# A nanobody against a Streptomyces recombinase domain

The surface covered by this nanobody combined a hydrophobic patch, formed by a loop and the adjoining helix, with a polar region rich in arginine. It belonged to a resolvase/invertase-type recombinase catalytic domain-containing protein from Streptomyces.

Target sequence: MSERTEVAGRPVLVFIYDRSATLPDAFLAERLARCRQYAAERGWAVAGEWVDRGDHALCDDLRPQWRRMVGAMRQAAASPVCLVDSWDRISRDQAGGGALRRIVHQAGGYCATTAGEDDADDGHGRPTAATAPLSLRGGS

Starting nanobody: QLQLVESGGGLVQAGGSMRLSCAASGSITDPVDGWHRQAPGKQRELVAAIGRTIIVYDDSVKGRFTISRDNTKNTVYLQMNSLKVEDTAVYYCARSPLSSDDWDYWGQGTQVTVSS

In silico complex, binder last:
């Protein structure tokens, strides 16, 4: 079946995030390309790409590009989705990752990976429009 | 917990060839492997890296060194040809998942000495 292209009745807008410290830039470019392809396959528009580098990539407290991305999500008139290649791109630390993802939920969005995982159902105000009363059912 | 063990280092004359091997004990999803080197008094530098679809070389070794890997043996190789005295260094292999921002696992290093 098709992927979600709208949340809360608004079109999805993807905010791609990554971080990189010491691996060659070619591998970062590969991960970003996978994010772009993932969004394109689903018809999701991409607002931009935010990458924290060096020491900022290594510490959850010093993510200036993450903060800029969340700021952009709050200003968007769309349903924002933070797209990463894997959960490690947000944080390798489970507690830190949870806190960062909660900030995205507070901005009205959710996080997804290119492996098809997402945290949309973690109780943040995502609408259940697919279960709206007019649901059909119907034979066929 | 993944361990990397380098082998194949030693002494070689300038212009000669040498092949380094890096055997991994354990597996990770979608690995990126790299060879680094550290010459005396210098910082460690990336020499070559290999992922599923990408190979990268430092400019100083392009055309002379070849990185490859055999996933069935969980082993990464560095073929070094046309060696120069300035290639003298301790060579380290490193491995990480593609999803990492940093090299997660390092070998202990193997000495390569190129004599004139």
């Amino acid at each position: 079946m098709s992927e979600r292209t709208e949340v809360a009745g608004r079109p999805v807008l993807v905010f791609i995030y990554d971080r990189s410290a010491t691996l060659p830039d070619a591998f970062l470019a590969e991960r970003l390309a996978r994010c772009r392809q993932y969004a394109a396959e689903r018809g999701w528009a991409v607002a931009g790409e935010w990458v924290d580098r060096g020491d900022h990539a290594l510490c959850d407290d010093l993510r200036p590009q993450w903060r800029r991305m969340v700021g952009a999500m709050r200003q968007a008139a769309a349903s924002p989705v933070c797209l990463v290649d894997s959960w490690d791109r947000i944080s390798r630390d489970q507690a830190g990752g949870g806190a960062l993802r909660r900030i995205v939920h507070q901005a009205g969005g959710y996080c997804a990976t290119t492996a098809g995982e997402d945290d949309a159902d973690d109780g943040h105000g995502r609408p259940t429009a697919a279960t709206a009363p007019l649901s059909l059912r119907g034979g066929s | 917990q993944l361990q990397l063990v380098e082998s194949g280092g030693g002494l070689v004359q300038a212009g000669g060839s040498m092949r380094l091997s890096c055997a991994a004990s354990g597996s990770i999803t979608d690995p990126v492997d790299g060879w680094h080197r550290q010459a005396p008094g210098k910082q460690r530098e990336l020499v070559a890296a290999i992922g599923r679809t990408i190979i990268v070389y430092d400019d100083s070794v392009k055309g002379r060194f070849t990185i490859s890997r055999d996933n069935t043996k969980n082993t990464v190789y560095l073929q070094m040809n046309s060696l120069k005295v300035e290639d003298t260094a301790v060579y380290y292999c490193a491995r990480s998942p593609l999803s990492s921002d940093d090299w997660d696992y390092w070998g202990q290093g193997t000495q390569v000495t190129v004599s004139s």

Every structure and binding outcome here came from computation rather than experiment. Residues are numbered sequentially along each chain, not by an antibody scheme.

In the starting model, which served as the first lead, binder Val32, Ala49, Ile54 and Leu98 gathered around target Phe27. The binder's third complementarity-determining region (CDR3) also reached target Arg19 through Leu23, and the charged group of Asp88, Arg89 and Arg92.

## 1. T53D, I54V, L98F and S100A

In CDR2, Thr53 hydrogen-bonded to target Glu30, and Ile54 lay against Ala26, Phe27 and Glu30. In CDR3, Leu98 contacted target Phe27 and Arg31, while Ser100 hydrogen-bonded to Arg92. The variant showed a loss of predicted affinity. It could not be placed confidently on the target, and no single substitution could be blamed.

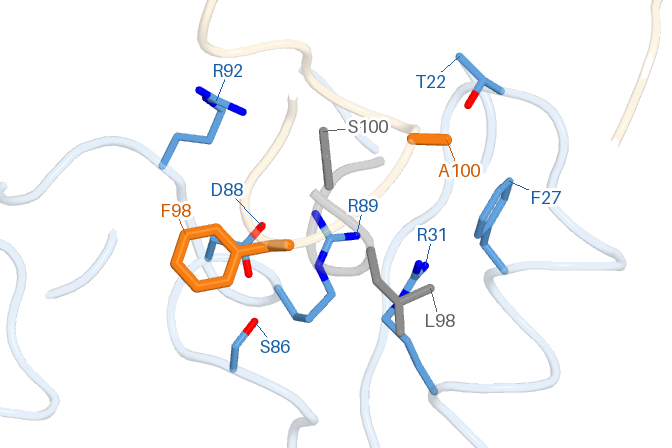
L98F and S100A near target Phe27, Arg31 and Arg92, with old side chains gray, new ones orange and target residues blue. Here and below, any dashes link polar atoms that lie close in one sampled model; the description keeps to bonds found in a majority of the models.

## 2. D101Q and W103D

Binder Asp101 formed salt bridges with target Arg19 and Arg89, and Trp103 rested on target Thr22 and Leu23. These substitutions yielded a looser predicted binder, with no reliable pose. Removing both a paired charge and a large nonpolar surface may have unseated CDR3.

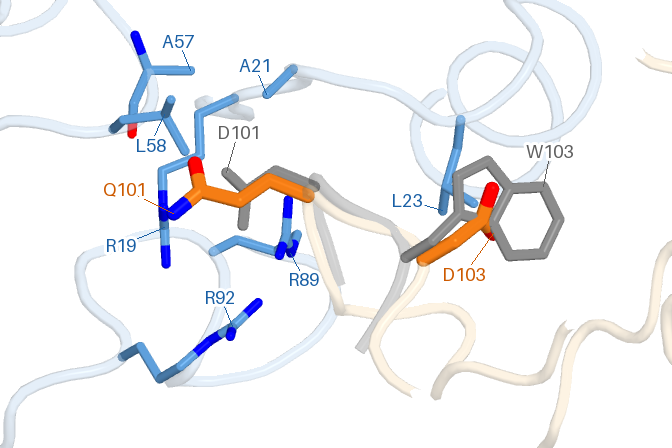
D101Q and W103D with target Arg19, Leu23 and Arg89.

## 3. G51R, V56A, L98W and D102S

Binder Gly51 and Val56 only grazed target Phe27, Leu98 packed against it, and Asp102 hydrogen-bonded to target Thr22. The nanobody carrying these substitutions was predicted to underperform the current lead. Its placement was uncertain, though two bulkier side chains could have crowded the helix.

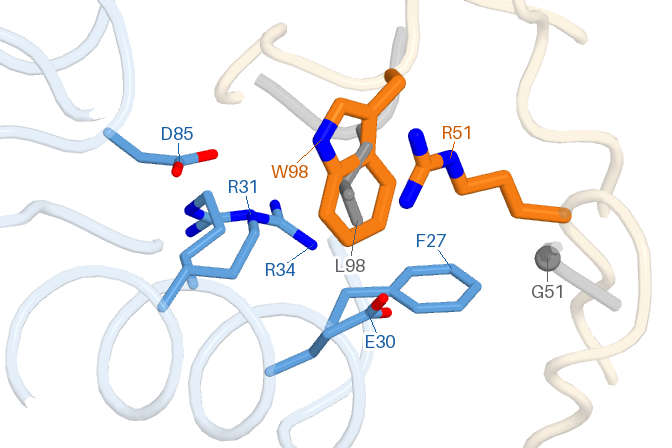
L98W and G51R with target Phe27, Glu30, Arg31 and Arg34.

## 4. G51A, V56Y, D101K and D102S

Binder Gly51 and Val56 bordered target Phe27, while Asp101 and Asp102 engaged the target's stretch from Arg19 to Thr22. With these substitutions, the calculations suggested, binding would be compromised. No dependable pose emerged. A lysine replacing an aspartate between two target arginines was a plausible source of repulsion.

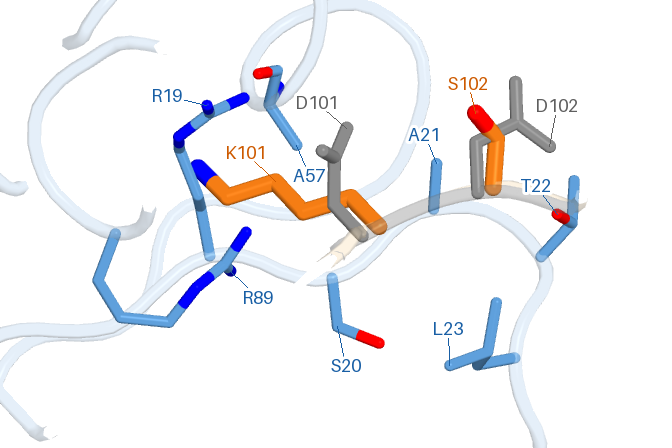
D101K and D102S, laid onto the lead's pose, with target Arg19, Thr22 and Arg89.

## 5. V32I, I54V, S96K and S100E

Binder Val32 and Ile54 both touched target Phe27, Ser96 skimmed Leu23, and Ser100 bonded to Arg92. Predicted affinity fell. The model gave no trustworthy contacts, but reshaping the hydrophobic cluster or putting a charge beside target Leu23 may have been costly.

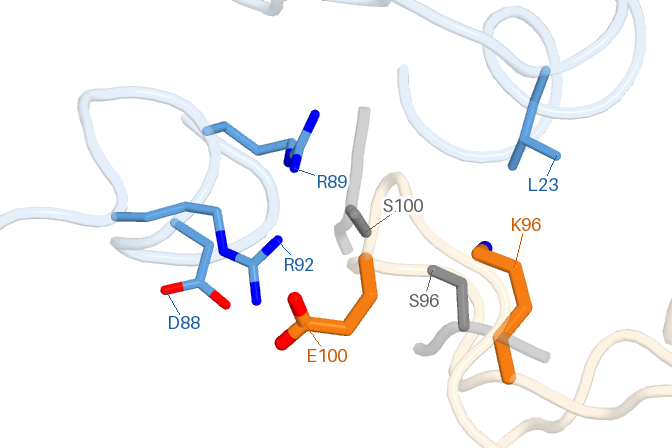
S100E and S96K with target Leu23, Asp88, Arg89 and Arg92.

## 6. L98H and D101Y

Binder Leu98 covered target Phe27, and Asp101 paired with target Arg19 and Arg89. Replacing both gave a binder expected to hold more loosely than the current lead. Its pose was unresolved, possibly because histidine was too polar for the first site and tyrosine lacked the charge for the second.

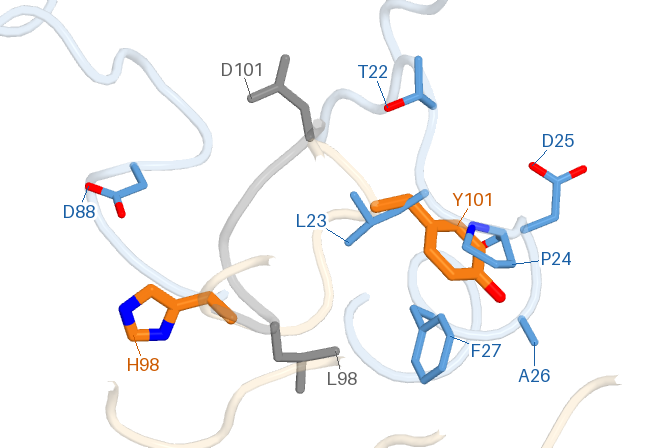
D101Y and L98H, laid onto the lead's pose, with target Thr22, Leu23 and Phe27.

## 7. G51Y and S96A

Binder Gly51 and Ser96 made only glancing contact with target Phe27 and Leu23, respectively. This variant outperformed the starting design in predicted binding and became the current lead.

Tyr51 now packed against target Phe27, while Ala96 had no persistent contact and Ile54 lost its contact with target Ala26. Added aromatic packing where there had been no side chain was the likeliest benefit, although neither substitution was tested alone.

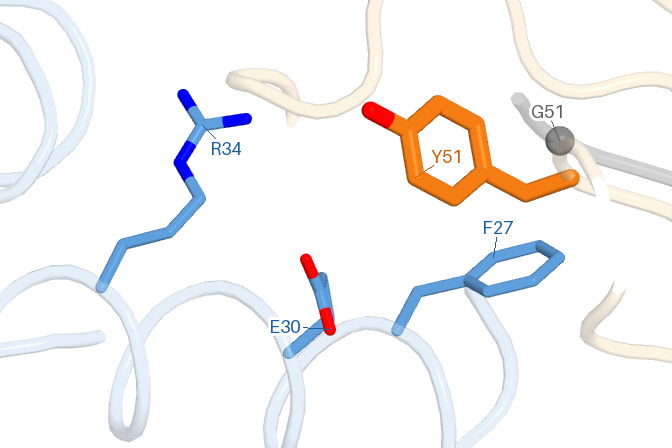
G51Y with target Phe27, Glu30 and Arg34.

## 8. Y51H, L98W, S100L and W103Y

Binder Tyr51 and Leu98 lay against target Phe27, Ser100 bonded to Arg92, and Trp103 covered Leu23. The prediction was that these changes would severely compromise binding. No convincing pose was found, perhaps because three packing residues changed shape at once.

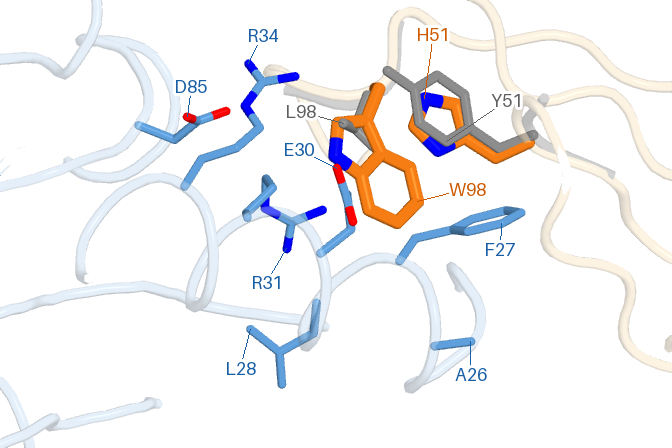
L98W and Y51H, laid onto the lead's pose, with target Phe27, Glu30 and Arg31.

## 9. S100T

Binder Ser100 hydrogen-bonded to target Arg92. Its replacement by threonine brought a gain in predicted affinity, and the variant became the current lead.

Thr100 packed against target Asp88 and bonded through its backbone to Arg89. Binder Val56 gained packing with target Phe27, Ala96 with Leu23, and the Ser99 backbone bonded to target Ser86. Binder Asp101 gave up its salt bridge to Arg19 and its backbone pairing with Ala21 and Thr22. One added methyl group thus appeared to reseat the loop, with effects well beyond its own position.

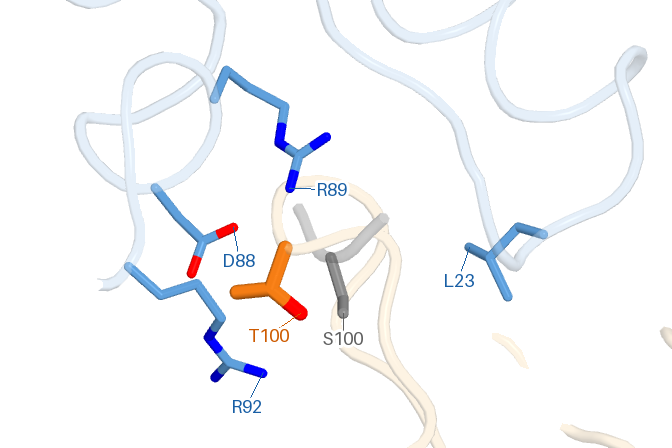
S100T with target Leu23, Asp88, Arg89 and Arg92.

## 10. D30N

In the current lead, Asp30 of CDR1 formed a salt bridge with target Arg34. D30N yielded a far looser predicted binder.

Asn30 made no lasting contact. Binder Tyr51 lost its packing with target Glu30, and Leu98 with Phe27 and Glu30. Binder Arg52 gained a salt bridge to target Asp85 but approached the like-charged Arg34. Because asparagine is close to aspartate in size, the result suggested that the negative charge had held the nanobody in position along the helix.

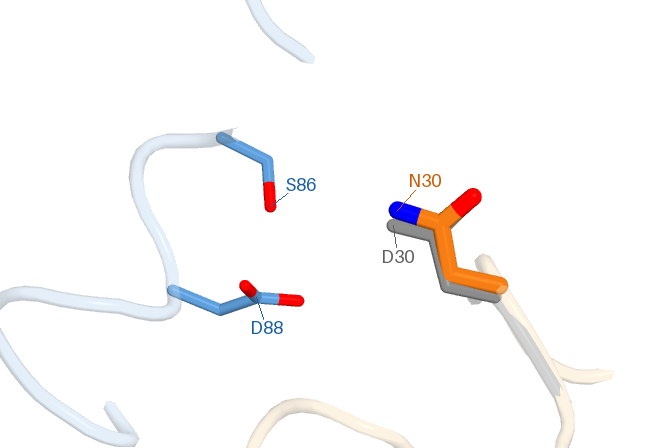
D30N, with the previous binder laid onto the new pose, near target Ser86 and Asp88.

## 11. I54T, A96G, L98V and D102Y

Binder Ile54 touched target Phe27 and Glu30, and Leu98 spanned both, along with Arg31 and Arg34. Binder Ala96 met target Leu23, and Asp102 now paired with Arg92. This variant fell far short of the current lead in predicted binding and had no reliable pose. Trimming three packing side chains while removing a salt bridge probably left too little support.

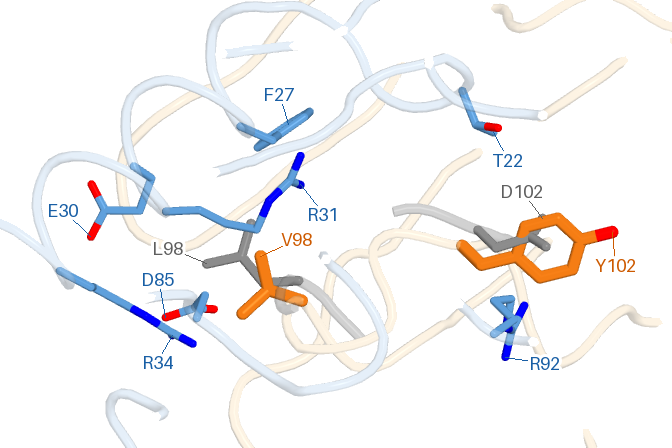
L98V and D102Y, laid onto the lead's pose, with target Phe27, Arg31 and Arg92.

## 12. I28F and T100S

Binder Ile28 had no stable target contact, while Thr100 engaged target Asp88 and Arg89. With both replaced, binding was expected to be greatly impaired.

Phe28 found no partner, and several starting contacts returned, including binder Ser100 with target Arg92 and Asp101 with Arg19. Binder Tyr51, Val56 and Ala96 each lost a packing contact. The loop seemed to have slipped back to its earlier seating, although an indirect effect of Phe28 could not be excluded.

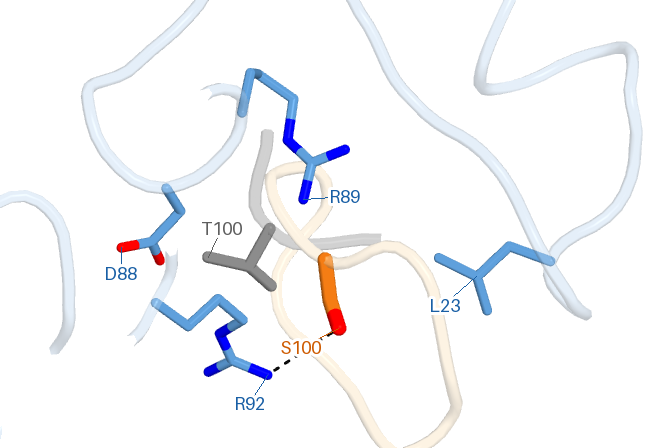
T100S with target Leu23, Asp88, Arg89 and Arg92.

## 13. Y51G, A96T, L98F and D102Y

Binder Tyr51 and Leu98 shared target Phe27 and Glu30, Ala96 touched Leu23, and Asp102 paired with Arg92. The variant suffered a large loss of predicted affinity. Its placement was doubtful, and the missing ring at position 51 and missing charge at 102 were both possible causes.

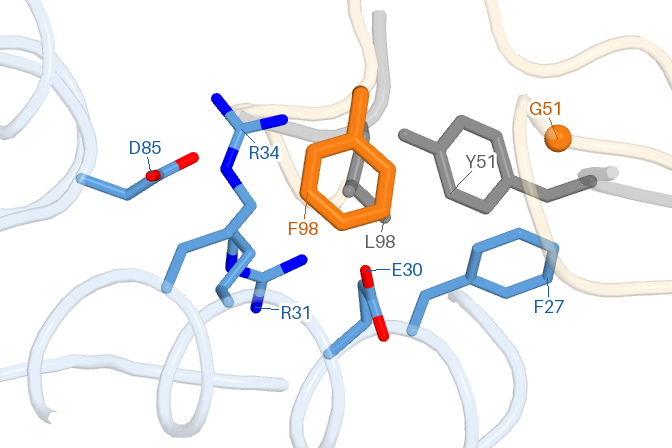
L98F and Y51G with target Phe27, Glu30, Arg31 and Arg34.

## 14. P31Y

Binder Pro31, in CDR1, made no sustained contact with the target. P31Y yielded a binder predicted to be about equivalent to the current lead, which was retained. Tyr31 was likewise unengaged, which probably explained the tolerance.

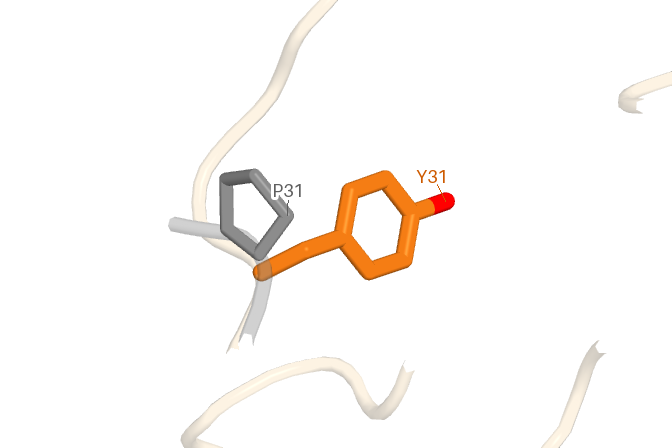
P31Y, with no target residue near enough to be drawn.

## 15. P31Y, P97M, T100S and D104R

Neither binder proline had a steady contact, whereas Thr100 engaged target Asp88 and Arg89, and Asp104 formed a salt bridge with target Arg92. The nanobody carrying all four substitutions surpassed the current lead in predicted binding and replaced it.

Ser100 made backbone hydrogen bonds to target Arg89 and Arg92, Met97 brushed Leu23, and Tyr31 and Arg104 had no regular partners. These contacts did not clearly explain the gain. In this combination, however, neither Thr100 nor the Asp104 salt bridge appeared necessary.

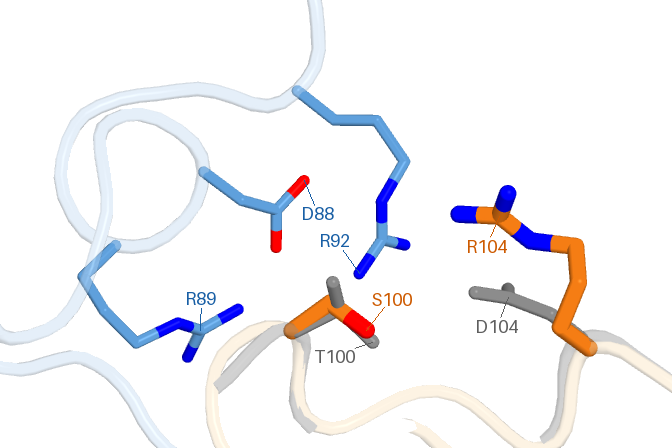
T100S and D104R with target Asp88, Arg89 and Arg92.

## 16. V32M and W103L

Binder Val32 sat against target Phe27, and Trp103 against Leu23. Were both replaced, the model indicated, binding would be badly compromised. No confident placement resulted. Since both new residues were hydrophobic, shape probably mattered at one or both sites.

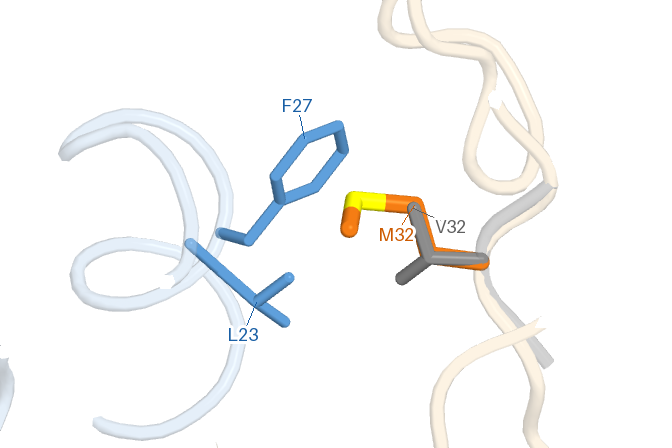
V32M, laid onto the lead's pose, with target Leu23 and Phe27.

## 17. V32L and D101Y

Binder Val32 touched target Phe27. Asp101 by now hydrogen-bonded to the target backbone at Ala21, Thr22 and Leu23 and formed a salt bridge with Arg31. Predicted affinity dropped sharply, and the pose was unresolved. Tyrosine seemed unlikely to reproduce that compact carboxylate network, though Leu32 may also have contributed.

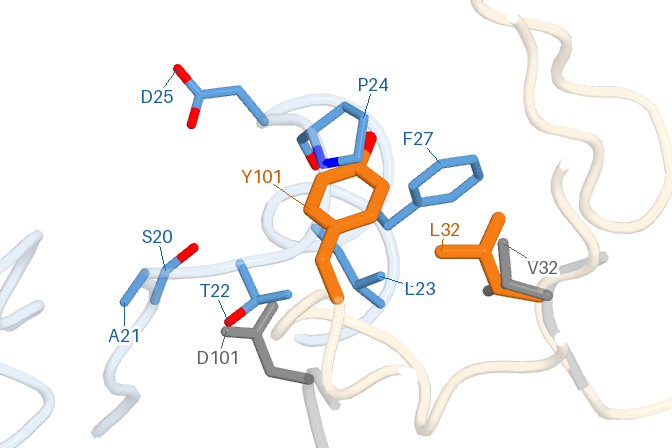
D101Y and V32L, laid onto the lead's pose, with target Ala21, Thr22, Leu23 and Phe27.

## What this target wants from a binder

The best design was variant 15, which carried P31Y, G51Y, S96A, P97M and D104R relative to the start. Its interface was modelled with confidence, and its predicted binding was far better than that of the starting nanobody.

Final sequence: QLQLVESGGGLVQAGGSMRLSCAASGSITDYVDGWHRQAPGKQRELVAAIYRTIIVYDDSVKGRFTISRDNTKNTVYLQMNSLKVEDTAVYYCARAMLSSDDWRYWGQGTQVTVSS

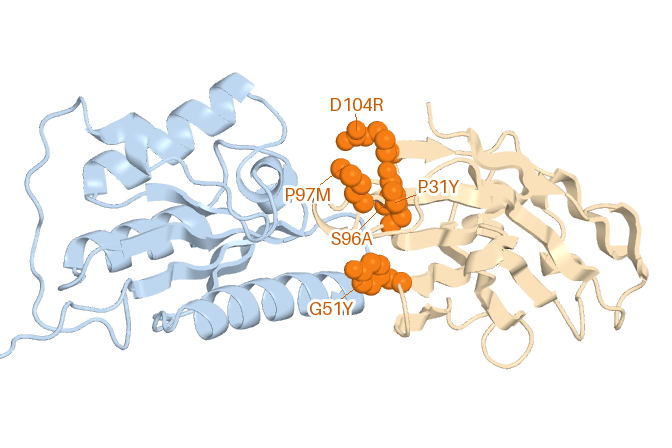
The final complex, with the target pale blue, the binder pale orange and side chains that differ from the start as orange spheres.

The predictions favored a closely fitted hydrophobic cluster around target Phe27, made of binder Val32, Ala49, Ile54, Val56 and Leu98, with an aromatic Tyr51 that also hydrogen-bonded to target Arg34. Beside it, a small Ala96 and a large Trp103 covered target Leu23, and framework Leu46 met target Pro24.

They also favored specifically placed acids: binder Asp30 for target Arg34, Asp101 for Arg31 and the backbone from Ala21 to Leu23, and Asp102 for Arg92. Of these, only Asp30 was tested alone. Small polar residues at binder positions 99 and 100 supplied backbone hydrogen bonds to target Ser86, Arg89 and Arg92, and how serine fared at 100 depended on the accompanying substitutions. Binder positions 31, 97 and 104 accepted very different side chains.

The clearest change to avoid was neutralizing Asp30. Every variant that replaced binder Val32, Ile54, Leu98, Asp101, Asp102 or Trp103 was also predicted to bind less well, though always with other substitutions present. Overall, the predictions favored preserving this core and adding packing at its lightly engaged edges.